Designing a minibinder for a MarR family regulator

The target is a MarR family DNA-binding transcriptional regulator from Actinomycetes, possibly a single domain of it.

Target sequence: MRTSAGDALTELVLPAFELNGEFLAAAKDIAEPAGLTPAWWQVLGATLDEPLAVAEIARRVGLGLARQSVQRTADILVEKGWAEYVDNPKHRRAKFLKPTTAGRATLGKLKNDQHAWADAVGKEVGLEELEQVRESIARIVAASRRYRGDSAV

Starting binder: DKDLELLKALLKELKKRGYPVDDEIAEKVIKYFKKLRRSFMANLEYAYETYGAEGALAYVAAIAEVFQ

In silico complex, binder last:
């Protein structure tokens, strides 16, 4: 039999999936007119500030993306002309992915639409409430990781 | 309804693999999908793009687990 706190945590599972799905649906609406999926946008965007190896992209975009999946996405982005591989002078087996001029232009368009969405939805919900939600999510994630034995790094 | 057919196939595959997805649980997942189709499919598509068929199965399994 679960405690009241355990029940309350369990009741967050479906709302958390719904929230994640809503964010992905919004990202899909923004990215699809440019021919990208949310995953392709995520990988391409990770390289905007500096060229990155696929392994580093996988680490930065989170635990949800396996290196093999990021490699496949990178190859697609290169094929479509949004990204290119460049040699890593320090490690000849690992190439860096960087956006092309076309890739940067596409990211700029998506950024503008993302900002419009974020501003509209954020205004409706409110800054204070959004900050509280973010803090609560971080605490839940950290507590679960401690229970499972993972170290926060 | 291609999305529903895909979901039914994923539920059948989970049952074949030994996950506890009887007809009652499957019906609850389908009802949830119909209520929140867009969010559900966005999650499913992302999981598939990220982890392939195993990702899609894991997502459906996580939803089914809530209805246990």
């Amino acid at each position: 039999m679960r405690t009241s706190a355990g029940d309350a945590l369990t009741e967050l599972v479906l709302p958390a999936f719904e929230l994640n799905g809503e964010f992905l649906a919004a990202a899909k609406d923004i990215a699809e007119p440019a021919g990208l999926t949310p995953a392709w946008w995520q990988v391409l965007g990770a390289t905007l500030d500096e060229p990155l190896a696929v392994a580093e992209i996988a680490r930065r975009v989170g635990l949800g993306l396996a290196r093999q999946s990021v490699q496949r996405t990178a190859d697609i982005l290169v094929e479509k002309g949004w990204a290119e591989y460049v040699d890593n002078p320090k490690h000849r087996r690992a190439k860096f992915l960087k956006p092309t001029t076309a890739g940067r232009a596409t990211l700029g368009k998506l950024k503008n639409d993302q900002h419009a969405w974020a501003d509209a939805v954020g205004k409706e919900v409110g800054l204070e409430e959004l900050e509280q939600v973010r803090e609560s999510i971080a605490r839940i994630v950290a507590a679960s990781r401690r229970y499972r034995g993972d170290s926060a790094v | 309804d291609k999305d529903l057919e895909l979901l039914k196939a994923l539920l059948k595959e989970l049952k074949k693999r030994g996950y506890p997805v009887d007809d009652e649980i499957a019906e609850k997942v389908i009802k949830y999908f119909k209520k929140l189709r867009r969010s559900f499919m966005a999650n499913l598509e992302y999981a598939y793009e990220t982890y392939g068929a195993e990702g899609a199965l894991a997502y459906v399994a996580a939803i089914a687990e809530v209805f246990q």

Every structure and outcome here is computed, and none has been measured.

The first candidate is L36T+F67Y. The binder's Leu36 rests on the target's Glu18, and its Phe67 on Leu14. What does a hydroxyl at each position do?

Result: The pair is predicted to be helpful and becomes the working design. Both contacts persist. The binder's Tyr32 gains a hydrogen bond to the Leu14 backbone and its Ser39 reaches Glu18, while its Arg38 leaves Ala25. Threonine may suit a charged neighbor better than leucine, but neither edit can be credited alone.

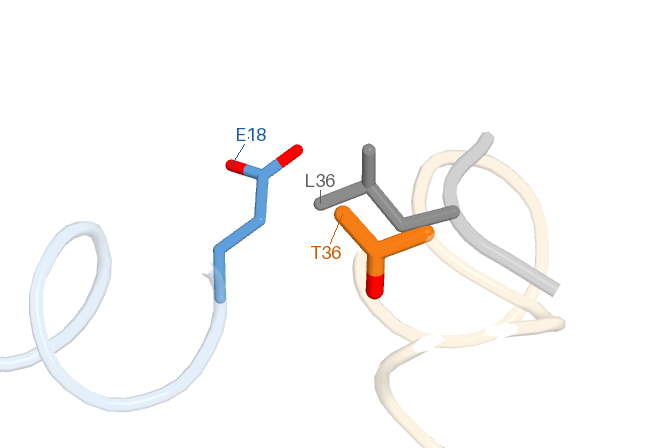
L36T is shown beside Glu18, with the old side chain gray, the new one orange and target residues blue. Dashes in these pictures mark polar contacts in a single prediction; the text goes by what most predictions agree on, which may be fewer bonds.

The binder's Ala42 lies against the target's Gly21, Leu24 and Ala25, and its Val66 against Val13 and Leu14. How does A42L+V66D fare?

Result: It is predicted to be very harmful, and no reliable binding mode emerges. Leucine may crowd a tight spot, or aspartate may put charge against a greasy patch.

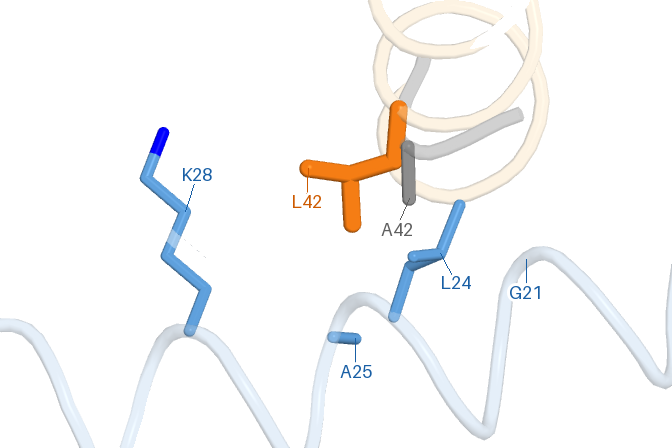
A42L is shown with the target's Gly21, Leu24, Ala25 and Lys28.

The binder's Glu49 lies across the target's Thr37 and Ala39. What happens when E49S shortens it?

Result: The edit is predicted to be harmful. Ser49 makes a backbone hydrogen bond to the target's Ser69, but the old packing disappears, and the binder's Tyr46 also loses the target's Ala39. Serine is probably too short.

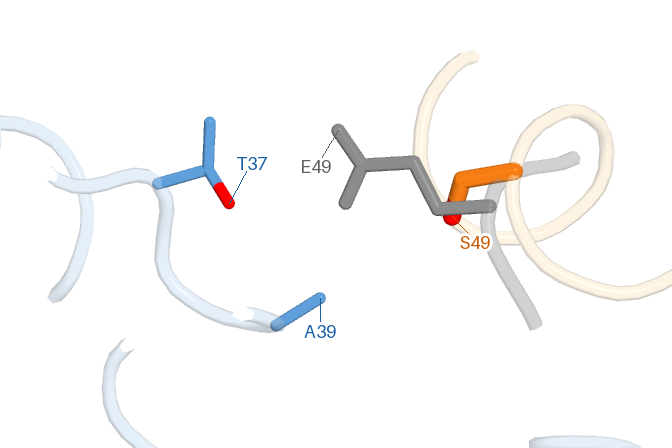
E49S is shown with the target's Thr37 and Ala39.

What about E49R, which offers the target's Thr37 and Ala39 a long, positive side chain in place of glutamate?

Result: Arginine is predicted to be severely harmful, leaving the binder's placement uncertain. These target residues sit near the start of a helix, where negative charge is generally more welcome than positive.

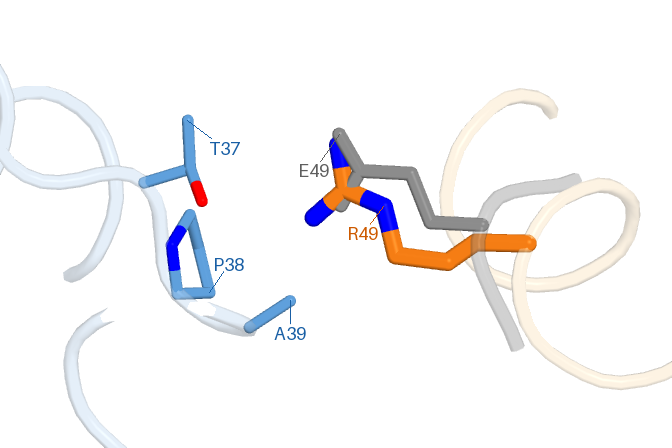
E49R is shown with the target's Thr37, Pro38 and Ala39.

The binder's Ala62 touches the target's Phe17. What comes of setting a ring there with A62Y?

Result: This candidate is predicted to be harmful. Tyr62 still touches Phe17, so the contacts do not explain the decline, though space may be limited.

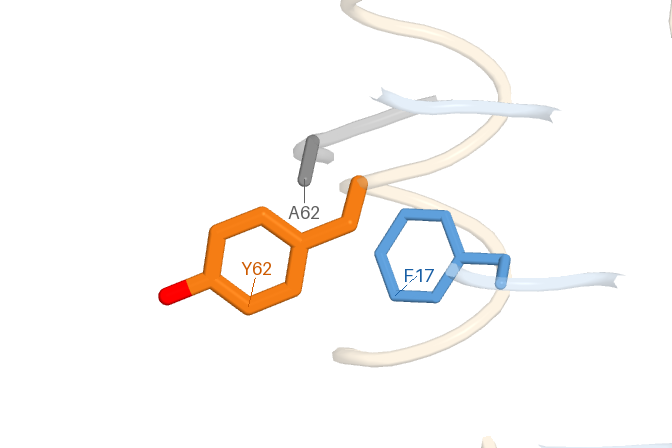
A62Y is shown with the target's Phe17.

The binder's Tyr67 leans on the target's Leu14. How does the larger ring of Y67W compare?

Result: The swap is predicted to be harmless, but brings no gain, so Tyr67 stays. Tryptophan keeps the Leu14 contact, while the binder's Ser39 slips off Glu18. Either ring seems able to cover the leucine.

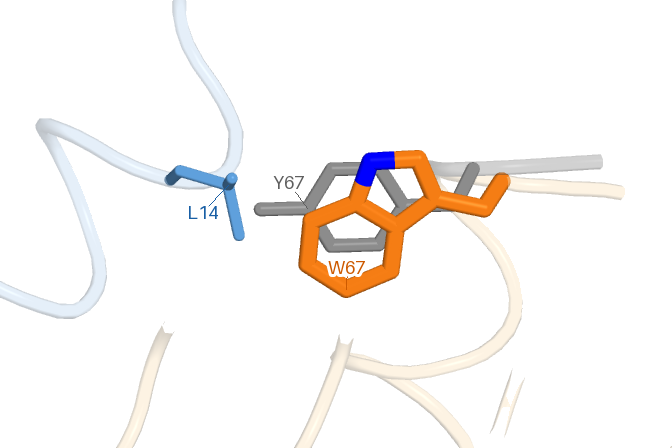
Y67W is shown with the target's Leu14.

The binder's Arg38 forms a salt bridge with the target's Asp29, and its Glu49 meets Thr37 and Ala39. What do the lysines of R38K+E49K do?

Result: Together they are predicted to be very harmful, and the complex cannot be modelled with confidence. Lys38 conserves its charge, so the reversal at 49 is the likelier cause, echoing E49R, though it is not isolated here.

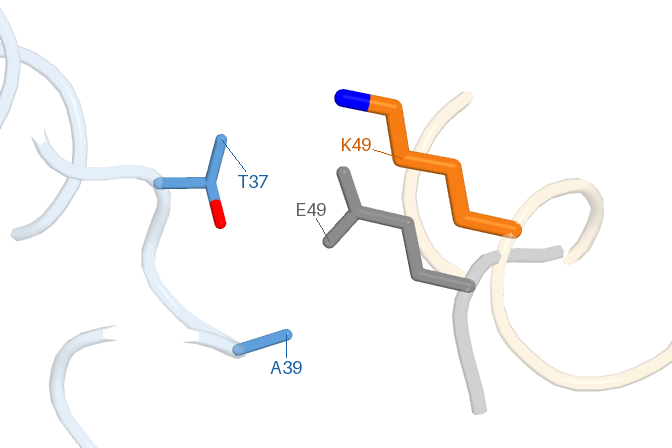
E49K is shown with the target's Thr37 and Ala39.

E49Q+V66T keeps both shapes but changes the chemistry facing the target's Thr37 and Ala39, and its Val13 and Leu14, respectively. Where does that leave the design?

Result: The combination is predicted to be harmful. Gln49 only grazes its partners, while Thr66 retains valine's contacts. The lost charge may matter, as may a hydroxyl on a nonpolar patch.

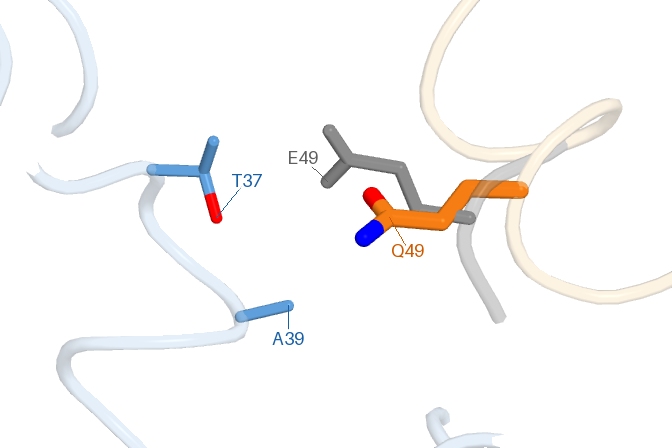
E49Q is shown with the target's Thr37 and Ala39.

A42G removes the binder's methyl group from the target's Gly21, Leu24 and Ala25. What follows?

Result: Its removal is predicted to be harmful, with no dependable docking. Alanine probably fills a shallow hollow, and glycine also tends to loosen a helix.

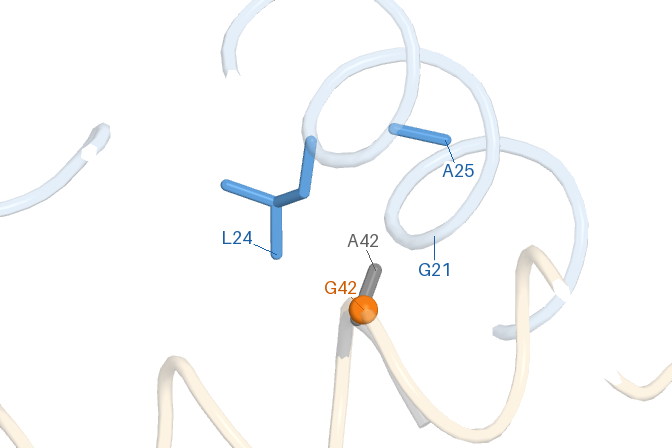
A42G is shown with the target's Gly21, Leu24 and Ala25.

The binder's Ile63 sits on the target's Leu14 and Phe17. How does I63D change things?

Result: Aspartate is predicted to be harmful, and the binder finds no convincing position. Burying a charge against these hydrophobic residues is likely costly.

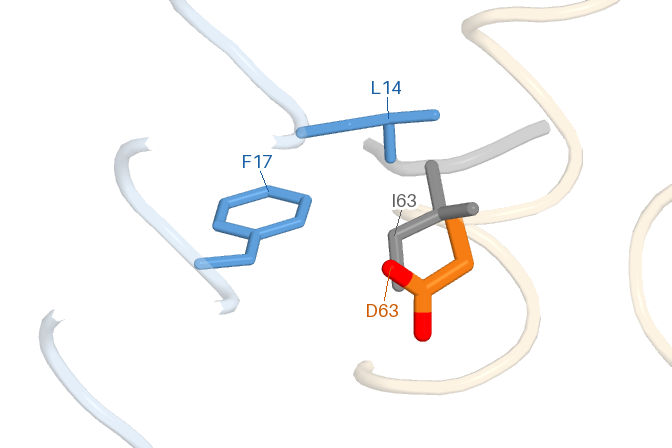
I63D is shown with the target's Leu14 and Phe17.

The binder's Asn43 hydrogen bonds to the target's Asn20 and the backbone of Phe17 and Gly21, while its Glu45 pairs with Lys28. What if N43S+E45D shortens both?

Result: The shorter pair is predicted to be harmful. Asp45 preserves the salt bridge, but Ser43 scarcely reaches the target. The binder's Ser39 and Tyr59 also lose Glu18 and Phe17, respectively. The missing asparagine bonds are a plausible cause.

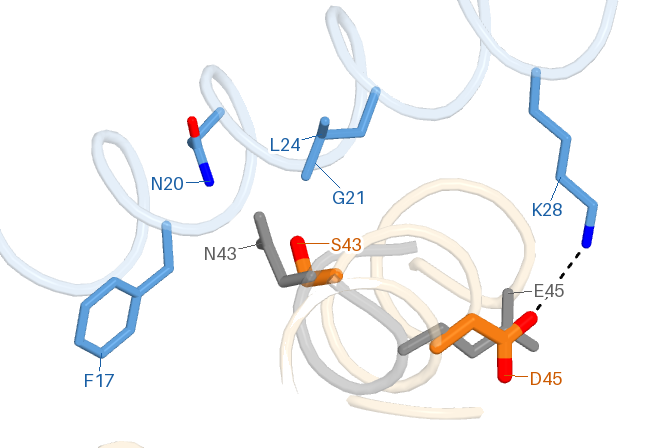
N43S+E45D is shown with the target's Phe17, Asn20, Gly21, Leu24 and Lys28.

The binder's Tyr46 covers the target's Leu24, Ala39 and Gln42 and hydrogen bonds to Gln42, while its Ile63 meets Leu14 and Phe17. What is the effect of Y46F+I63Y?

Result: This pairing is predicted to be harmful and yields no trustworthy complex. Phenylalanine lacks the hydroxyl for that bond, and tyrosine may be too bulky at 63. Either could be responsible.

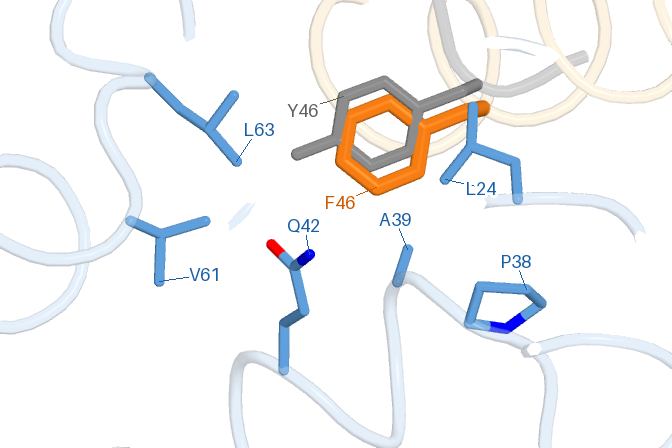
Y46F is shown with the target's Leu24, Pro38, Ala39, Gln42, Val61 and Leu63.

The binder's Glu45 bridges to the target's Lys28, and its Ala62 touches Phe17. How does the more hydrophobic E45M+A62V do?

Result: It is predicted to be strongly harmful, with the docking unresolved. Methionine cannot form the salt bridge, and valine may crowd position 62, which would fit A62Y.

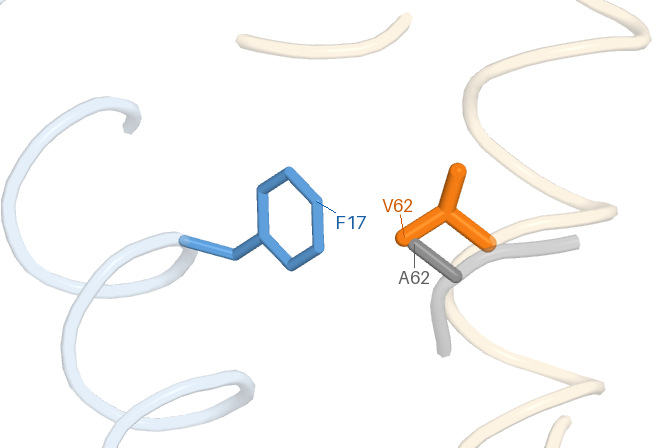
A62V is shown with the target's Phe17.

The binder's Ser39 sits against the target's Glu18 and Gly21. What happens when S39A takes away its hydroxyl?

Result: The edit is predicted to be helpful and joins the working design. Alanine keeps the same partners, so the contacts alone give no reason. A methyl may suit the close approach to glycine, and alanine favors helices.

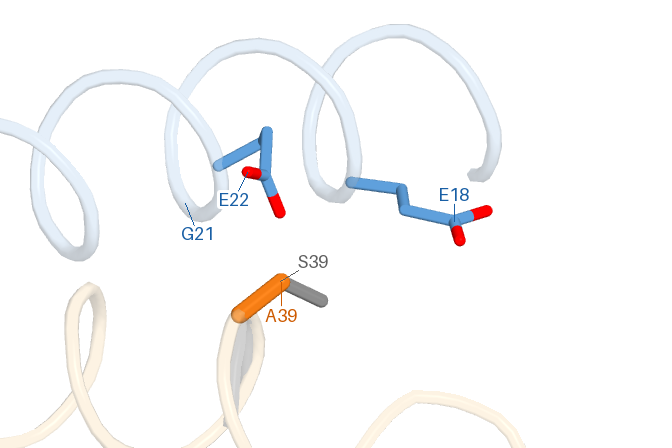
S39A is shown with the target's Glu18, Gly21 and Glu22.

The binder's Tyr32 touches the target's Leu14 and bonds to its backbone. Its Glu49 now hydrogen bonds to Thr37, Trp40 and, through its backbone, Ser69, and rests on the target's Ala39. What does Y32F+E49P bring?

Result: The two are predicted to be harmful. Phe32 stays on Leu14 without the bond, Pro49 merely brushes the target's Arg72, and the binder's Tyr46 loses the target's Pro38. Proline is the likelier cause, since it drops glutamate's bonds and can distort a helix.

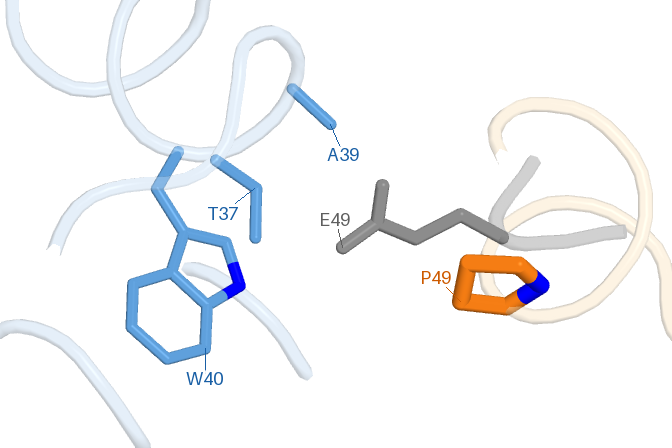
E49P is shown with the target's Thr37, Ala39 and Trp40.

The binder's Ile63 spans the target's Leu14 and Phe17, and its Tyr67 also touches Leu14. How does trimming both with I63V+Y67F turn out?

Result: The trimming is predicted to be harmful, although the binder's Tyr51 gains a hydrogen bond to the target's Leu65 backbone. Phe67 holds Leu14, but Val63 reaches only Phe17. Thinner coverage of the hydrophobic patch may be the cost.

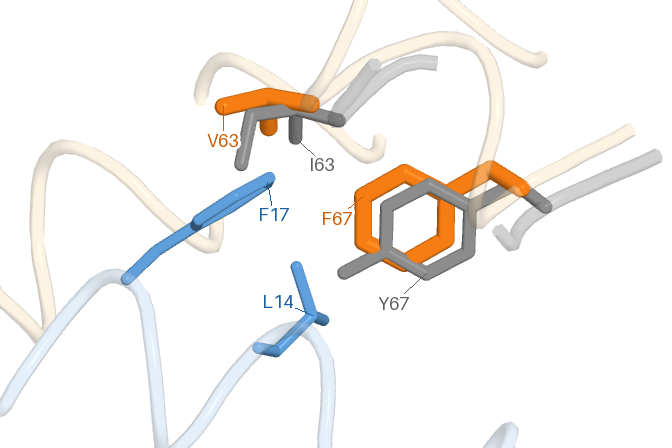
I63V+Y67F is shown with the target's Leu14 and Phe17.

The binder's Tyr32 packs and bonds at the target's Leu14, while its Tyr51 lies on Gly64 and Ala66. What does Y32F+Y51G do?

Result: This candidate is predicted to be very helpful and becomes the working design. Phe32 keeps the packing without the bond, and Gly51 has no lasting contact. Lost contacts do not explain a gain. Glycine may relieve strain at the helix end, but the two edits' effects cannot be separated.

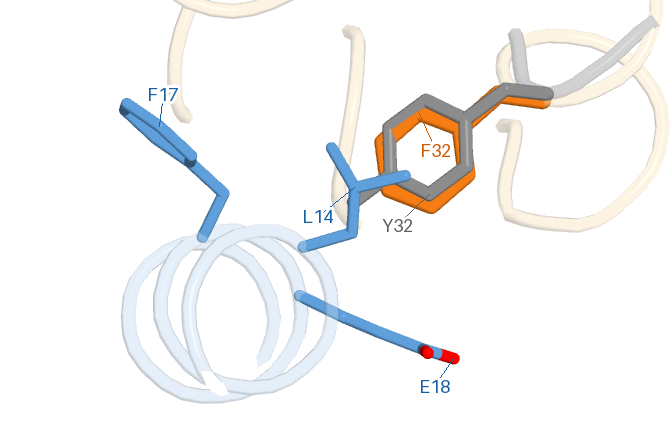
Y32F is shown with the target's Leu14, Phe17 and Glu18.

That design is the best overall, carrying Y32F+L36T+S39A+Y51G+F67Y. It is predicted to be far better than the start, with a confidently modelled interface.

Final binder: DKDLELLKALLKELKKRGYPVDDEIAEKVIKFFKKTRRAFMANLEYAYETGGAEGALAYVAAIAEVYQ

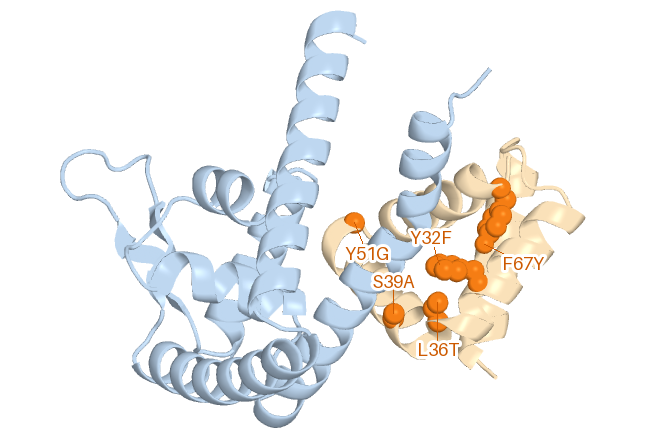
The final complex shows the target in pale blue, the binder in pale orange and side chains changed from the start as orange spheres.

So what does this target want? The predictions favor hydrophobic cover for its Val13, Leu14 and Phe17, supplied by the binder's Phe32, Tyr59, Ala62, Ile63, Val66 and a tyrosine or tryptophan at 67. They favor alanine at binder positions 39 and 42, where the helices approach closely.

The favored polar residues are Asn43 for the target's Asn20 and nearby backbone, Tyr46 for Gln42, and Glu49 for Thr37 and Trp40, with Arg38 and Glu45 opposite the target's Asp29 and Lys28. Support for keeping 38, 43, 45, 46 and 66, like that for introducing Phe32, Thr36 and Gly51, comes from paired edits.

The predictions disfavor charge on the hydrophobic patch, bulk at binder position 62, glycine and perhaps bulk at 42, and every tested replacement of Glu49, above all a positive one.